The target is the division/cell wall cluster transcriptional repressor MraZ from Metamycoplasmataceae.

Target sequence: MFIGQFERSIDSKNRVVLPPSFKNDLGNIFYLTISSGKKLEIRNVQEFENFVDKIDQNNQLDPNIQKYKRFILARTIKVETDKLGRFLIPENFLKAIAIKKTISFVGMGRIIEIWASENLEMQLDELENDSTIDDLAAEMLKKGYKL

Starting nanobody, numbered sequentially along the chain: QVQLVESGGGLVQPGGSLRLSCAASGSLFRLSIMGWYRQAPGKQRELVAHINIDGSTNYADSVKGRFTISRDNAKNTVYLQMNSLKPEDTAVYYCNELVLVPDPDSADGILVPLSWGQGTQVTVSS

A model of the two together, with the target as the first chain:
């Protein structure tokens, strides 16, 4: 279970240190995917298999399933950490999240998100400054979400 | 873990063709980058071709246009079709699962093998 927020620098060789608290559940080998919303997603090997298996349960001739699989699989790489616990983020992945200086790892339970740190900060500030999270929670409860 | 078994090597005349096969065990084959290395006598192992998760392919310059890598996820098998074979293609060919690792000399990283098969010998001679 991945929880918490951790800011990290990216060095001149596009390497970043994996937060130590994520190491045991993630392992040394994992999948890095460009997601929508200018973020990356990290899944361990089993979680990535589960993710793709769910997509594969649909009709594979459905054009929407084909588009979604292409969006995921063409934008995914399998990576391994080095002996210092660093992994590579390819340059096109960094561009996809509009990287500036640092990234932030965010534990999301089953997956980890990677954001450009400034973009994450803006997202969180927006939610706090106008009571947006309370309004969101109220609307979700009206729609039957469990909170 | 993926276990790998190569087959399809043999003796062939220059200009001939061979198709190498690599049978993989494990449910994760379809989510793996697969590749072929070769090792000629007295030389270091070199990456010949690889095929990504999405099916896109890359080739070493020495084999581009002559070799084709492909995969069959239903059979958990990766293939190397080798056409227009030359004596310099003589080597032991190894199937591999590949991962992207940091490279101390480059920001692009490098694909490296996680595992090796026993290899299959290809000999091209008249």
């Amino acid at each position: 279970m991945f929880i918490g927020q951790f800011e990290r620098s990216i060095d001149s060789k596009n390497r970043v240190v994996l937060p130590p608290s994520f190491k045991n559940d993630l392992g040394n080998i994992f999948y890095l995917t460009i997601s929508s919303g200018k973020k990356l997603e990290i899944r361990n090997v089993q979680e990535f298999e589960n993710f793709v298996d769910k997509i594969d349960q649909n009709n594979q001739l459905d054009p929407n399933i084909q588009k979604y699989k292409r969006f995921i699989l063409a934008r995914t790489i399998k990576v391994e950490t080095d002996k210092l616990g660093r992994f590579l983020i390819p340059e096109n992945f960094l561009k996809a999240i509009a990287i500036k200086k640092t990234i932030s790892f965010v534990g999301m339970g089953r997956i980890i998100e990677i954001w450009a740190s400034e973009n994450l900060e803006m997202q969180l500030d927006e939610l706090e400054n106008d009571s947006t999270i309370d309004d969101l929670a109220a609307e979700m409860l009206k729609k039957g979400y469990k909170l | 873990q993926v276990q790998l078994v190569e087959s399809g090597g043999g003796l062939v005349q220059p200009g001939g063709s061979l198709r190498l096969s690599c049978a993989a065990s494990g449910s994760l084959f379809r989510l793996s980058i697969m590749g072929w290395y070769r090792q000629a006598p007295g030389k270091q192992r070199e990456l010949v071709a690889h095929i990504n998760i999405d099916g896109s392919t890359n080739y070493a310059d020495s084999v581009k246009g002559r070799f084709t890598i492909s995969r069959d996820n239903a059979k958990n098998t990766v293939y190397l079709q080798m056409n227009s074979l030359k004596p310099e293609d003589t080597a032991v060919y190894y199937c591999n699962e590949l991962v992207l690792v940091p490279d101390p000399d480059s920001a692009d990283g490098i694909l490296v093998p996680l595992s090796w098969g026993q290899g299959t010998q290809v000999t091209v001679s008249s």

Nothing here was measured: all structures and effects on binding are computed predictions.

## Round 1: position 100

Judged against the starting design, Leu100 to Ile is predicted to weaken binding greatly. In the binder's CDR3, Leu100 packs against the target's Ile77, Val79 and Leu88 and pairs backbone to backbone with its Lys78 and Glu80. With Ile, no reliable binding pose emerges. Ile is equally hydrophobic but branches closer to the backbone, so shape may matter here.

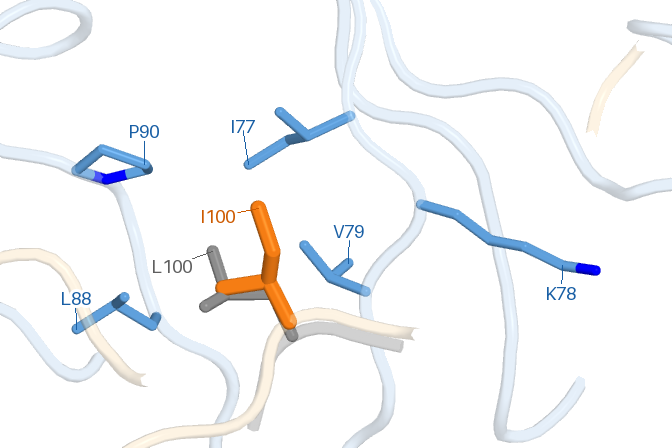
Leu100 to Ile near the target's Ile77, Val79 and Leu88, with the old side chain gray, the new one orange and target residues blue. Dashes in these pictures mark polar contacts in a single prediction; some don't hold up in repeat predictions, and the text doesn't count them.

## Round 2: position 107

The forecast for Ala107 to Pro is a large loss in affinity. Ala107, in CDR3, rests against the target's Lys13 and makes a backbone hydrogen bond to its Asn14. The Pro variant cannot be placed with confidence, perhaps because the ring restricts this version of the loop unfavorably.

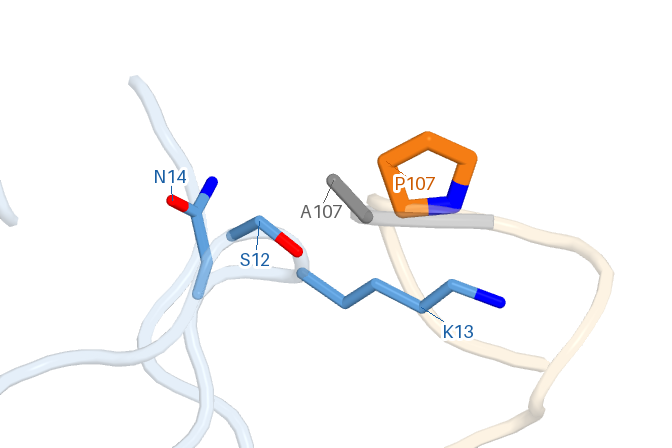
Ala107 to Pro beside the target's Ser12, Lys13 and Asn14.

## Round 3: positions 99 and 108

With Val99 to Leu and Asp108 to Asn in CDR3, the binder's hold is expected to loosen sharply. Val99 lies against the target's Lys78 and Glu80, while Asp108 only grazes its Leu88. The variant has no dependable pose, and the cost of a longer side chain cannot be separated from that of a lost charge.

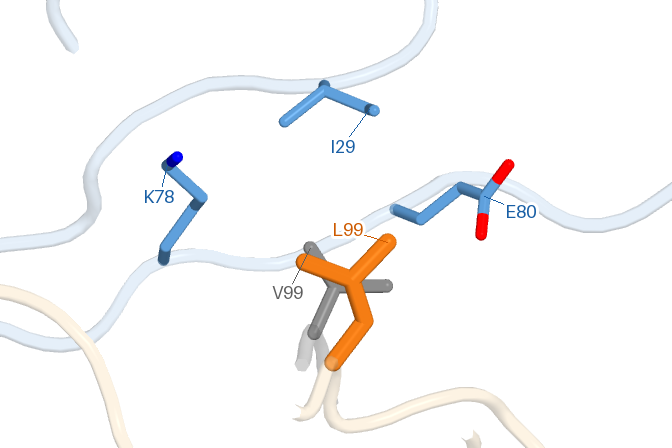
Val99 to Leu near the target's Ile29, Lys78 and Glu80.

## Round 4: position 28

Grafting Leu28 to Asn onto the starting design improves its predicted grip. In CDR1, Leu28 touches the target's Val45 and Glu49. Asn keeps only the Glu49 contact, and the binder's Ser27 loses its hydrogen bond to that residue. These losses do not explain the gain, though a polar amide may suit the charged helix surface better. Asn28 is carried forward.

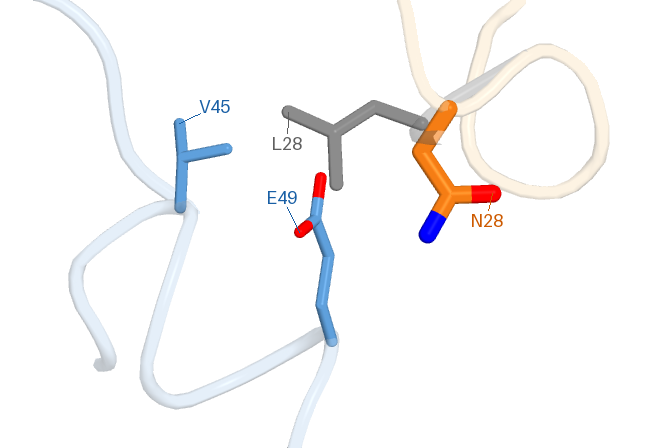
Leu28 to Asn beside the target's Val45 and Glu49.

## Round 5: positions 28 and 107

Against the best design so far, Asn28 to Tyr with Ala107 to Asp gives much weaker predicted binding. Tyr28 keeps the contact with the target's Glu49 and adds packing and a hydrogen bond to its Asp53, while the binder's Val101 gains contact with the target's Glu80. Asp107, however, loses the hydrogen bond to the target's Asn14 and only skims that loop. This may outweigh the gains, but neither swap is tested alone.

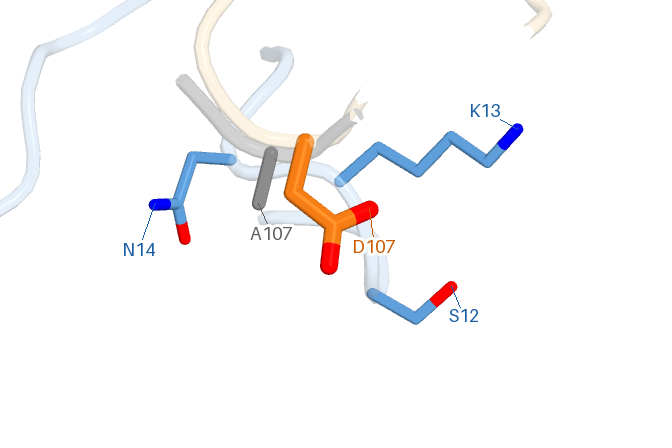
Ala107 to Asp beside the target's Ser12, Lys13 and Asn14.

## Round 6: position 100

For Leu100 to Lys, the computed result is a steep fall in affinity. Leu's packing against the target's Ile77, Val79 and Leu88 gives way to an uncertain pose. A charge is probably unwelcome on this hydrophobic patch, and together with the Ile result this suggests a need for both Leu's shape and its nonpolar character.

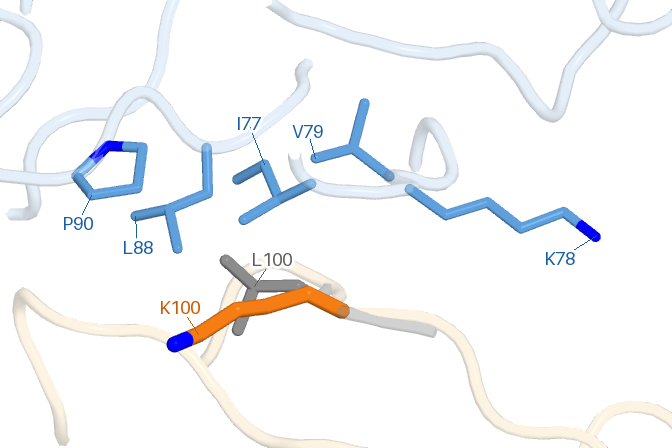
Leu100 to Lys near the target's Ile77, Val79 and Leu88.

## Round 7: positions 30 and 107

Once Arg30 to Ser and Ala107 to Pro are present, the modelled hold loosens greatly. Arg30, in CDR1, forms salt bridges with the target's Asp53 and Asp56, which short, neutral Ser cannot replace. No trustworthy pose is found. Pro107 alone had that effect in round 2, so the value of Arg30 remains unresolved.

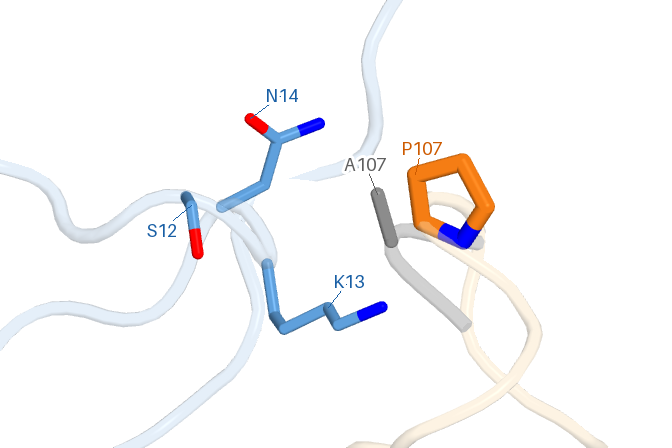
Ala107 to Pro beside the target's Ser12, Lys13 and Asn14.

## Round 8: position 102

Putting Pro102 to Gln into the best design so far is predicted to loosen its grip severely. The CDR3 proline nestles against the target's Arg15, Asp82 and Phe87, whereas the Gln variant has no well-defined pose. The ring probably supplies both a compact packing surface and a backbone constraint that flexible, polar Gln lacks.

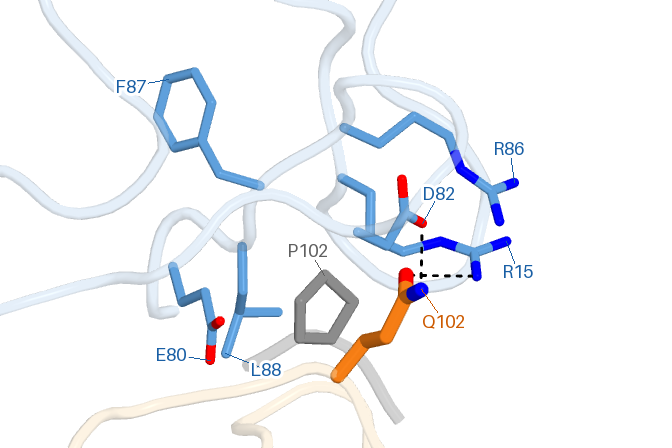
Pro102 to Gln near the target's Arg15, Asp82 and Phe87.

## Round 9: position 32

Compared with the best design so far, Ser32 to Arg is predicted to diminish binding greatly. Ser32, in CDR1, just brushes the target's Lys78. Arg finds no lasting contact, although the binder's Asn28 gains a hydrogen bond to the target's Glu49. The contacts do not account for so large a drop, but bulk or positive charge near the lysine could contribute.

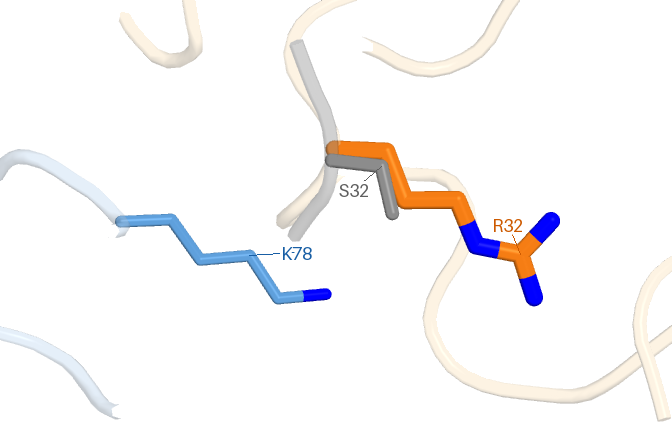
Ser32 to Arg near the target's Lys78.

## Round 10: positions 28 and 107

The prediction for Asn28 to Leu with Ala107 to Ser is a loss in affinity. Leu28 regains the target's Val45, and Ser107 preserves Ala's contacts with its Lys13 and Asn14. Elsewhere, the binder's Val99 picks up the target's Val79, and the binder's Ile53 loses the target's Tyr31. Undoing round 4 could be enough to explain the loss, leaving the effect of Ser107 unclear.

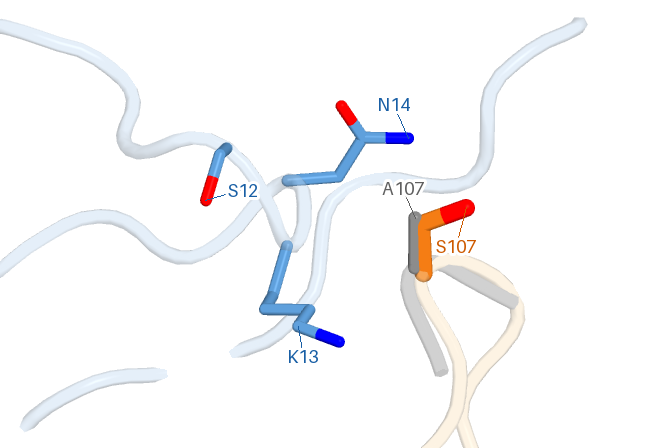
Ala107 to Ser beside the target's Ser12, Lys13 and Asn14.

## Round 11: position 104

With Pro104 to Tyr in place, the binder's hold is expected to slacken greatly. Either residue makes only glancing contact with the target's Lys13 and Arg15, so the contacts offer no explanation. The proline may instead help to shape CDR3.

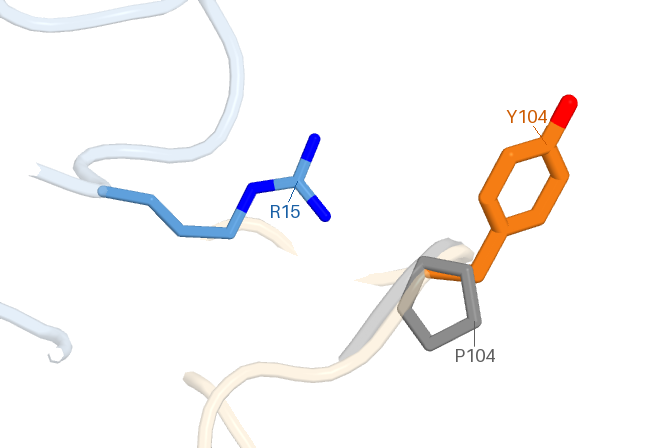
Pro104 to Tyr near the target's Arg15.

## Round 12: position 111

Adding Leu111 to Trp to the best design so far strengthens its modelled grip. Leu111, in CDR3, has no consistent contact, and Trp only grazes the target's Lys78. Meanwhile, the binder's Val101 comes to rest on the target's Glu80, and Leu100 loses contact with the target's Val79. The large ring may act indirectly, by changing how the loop sits. Trp111 is kept alongside Asn28.

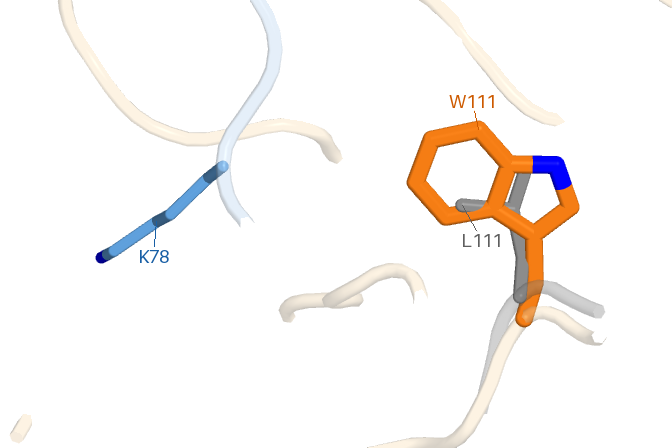
Leu111 to Trp near the target's Lys78.

## Round 13: position 114

Set against the best design so far, Leu114 to His confers weaker predicted binding. Both side chains at this CDR3 position lie against the target's Ile29. The contact survives, but a polar imidazole is probably a poorer partner than Leu for an aliphatic side chain.

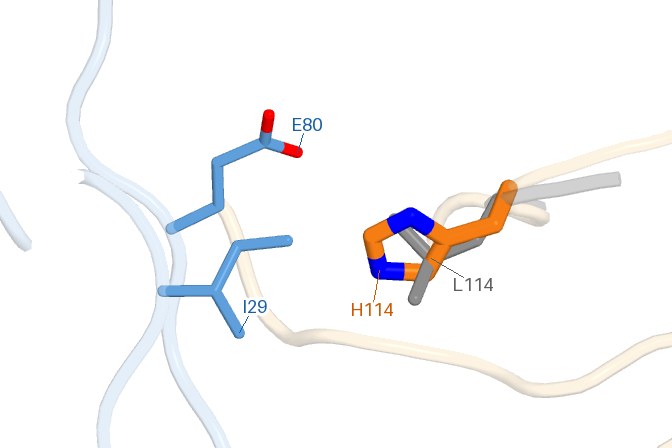
Leu114 to His near the target's Ile29 and Glu80.

## Round 14: position 107

The outlook for Ala107 to Pro, now with Asn28 and Trp111 present, is a large drop in computed affinity. Ala packs against the target's Lys13 and Asn14 and hydrogen bonds to the latter through the backbone, whereas Pro only skims them. The binder's Pro104 gains a backbone hydrogen bond to the target's Lys13, but Pro102 loses the target's Asp82. The ring appears to shift this loop into a poorer fit.

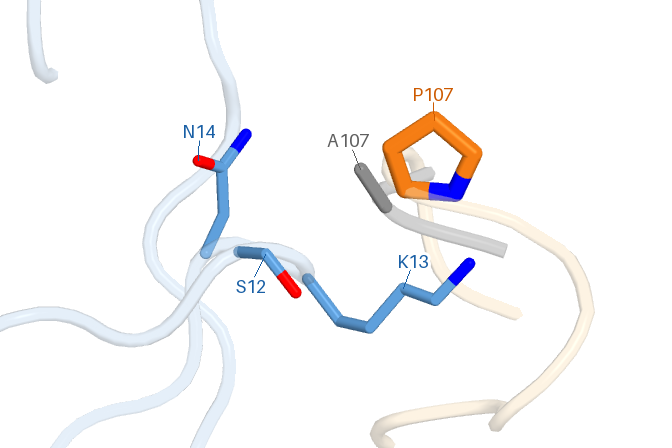
Ala107 to Pro beside the target's Ser12, Lys13 and Asn14.

## Round 15: position 32

When Ser32 to Leu is present, the predicted hold loosens. Ser32 has no stable target contact in this design, and Leu gains only a faint touch on the target's Lys78. Since both Arg and Leu do worse than Ser, size is a more plausible shared problem than charge.

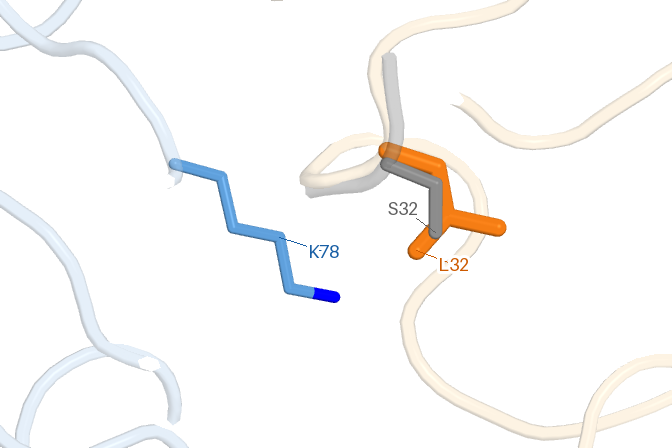
Ser32 to Leu near the target's Lys78.

## Round 16: positions 101 and 107

Grafting Val101 to Ser and Ala107 to Pro onto the best design so far improves its predicted grip. Ser101 keeps Val's packing against the target's Glu80 and adds a hydrogen bond, a natural pairing for a hydroxyl and a carboxylate. Pro107 now retains the packing on the target's Lys13 and Asn14 and the backbone hydrogen bond to Asn14.

This design differs from that of round 14 only by Ser101, which may let the loop accommodate the proline. Ser101 is not tested with Ala107, so whether Pro improves on Ala is unknown. Both swaps are carried forward.

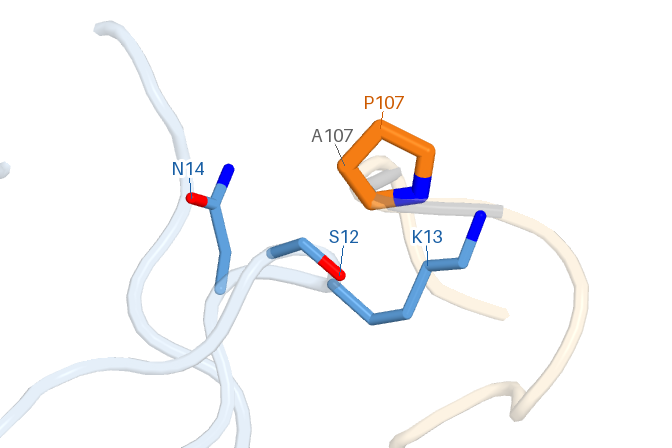
Ala107 to Pro beside the target's Ser12, Lys13 and Asn14.

## Round 17: position 107

Relative to the best design so far, Pro107 to Gly reduces predicted binding. Gly gives up the close packing on the target's Lys13 and Asn14, along with the backbone hydrogen bond. A new salt bridge from the binder's Asp108 to the target's Lys13 does not make up the difference. Flexible and without a side chain, Gly probably anchors the loop less well.

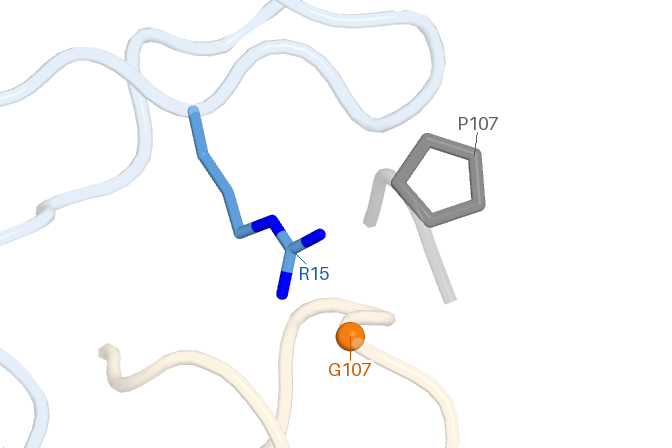
Pro107 to Gly near the target's Arg15, with the old binder laid onto the new pose.

## The resulting design

The best design overall comes from round 16 and carries Leu28 to Asn, Val101 to Ser, Ala107 to Pro and Leu111 to Trp. It is predicted to bind far better than the start, with a confidently modelled interface.

Final sequence: QVQLVESGGGLVQPGGSLRLSCAASGSNFRLSIMGWYRQAPGKQRELVAHINIDGSTNYADSVKGRFTISRDNAKNTVYLQMNSLKPEDTAVYYCNELVLSPDPDSPDGIWVPLSWGQGTQVTVSS

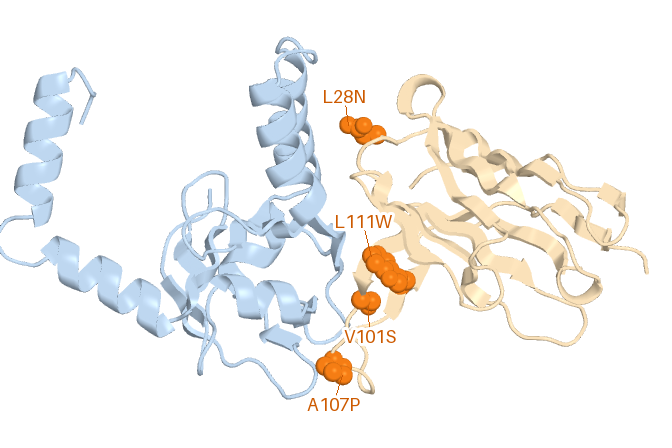
The whole final complex, with the target pale blue, the binder pale orange and the side chains that differ from the start as orange spheres.

## What MraZ wants from a binder

The predictions favor a CDR3 that pairs with the target strand from Ile77 to Glu80. On the binder, this means Leu100 against the target's hydrophobic patch, Ser101 hydrogen bonding to its Glu80, Pro102 against its Arg15, Asp82 and Phe87, and nonpolar Leu114 against its Ile29. Binder position 107 should stay seated on the target's Lys13 and Asn14, as Ala does, or Pro when Ser101 accompanies it. Asn is preferred to Leu at binder position 28, and Trp to Leu at 111 despite little direct contact.

Other contacts persist without being tested individually. The binder's Arg30 bridges to the target's Asp53 and Asp56, and Leu31 packs on the target's Phe48, Glu49 and Val52. Binder residues Ile53 and Asp54 in CDR2 lie against the target's Leu73, while Glu97 and Val99 in CDR3 engage its Lys78.

The predictions argue against Ile or Lys at binder position 100, replacing the prolines at 102 and 104, bulk at 32, His at 114, and either Gly or an unaccompanied Pro at 107. They favor a well-seated CDR3 over extra contacts, since several variants gain a hydrogen bond or salt bridge and still fare worse.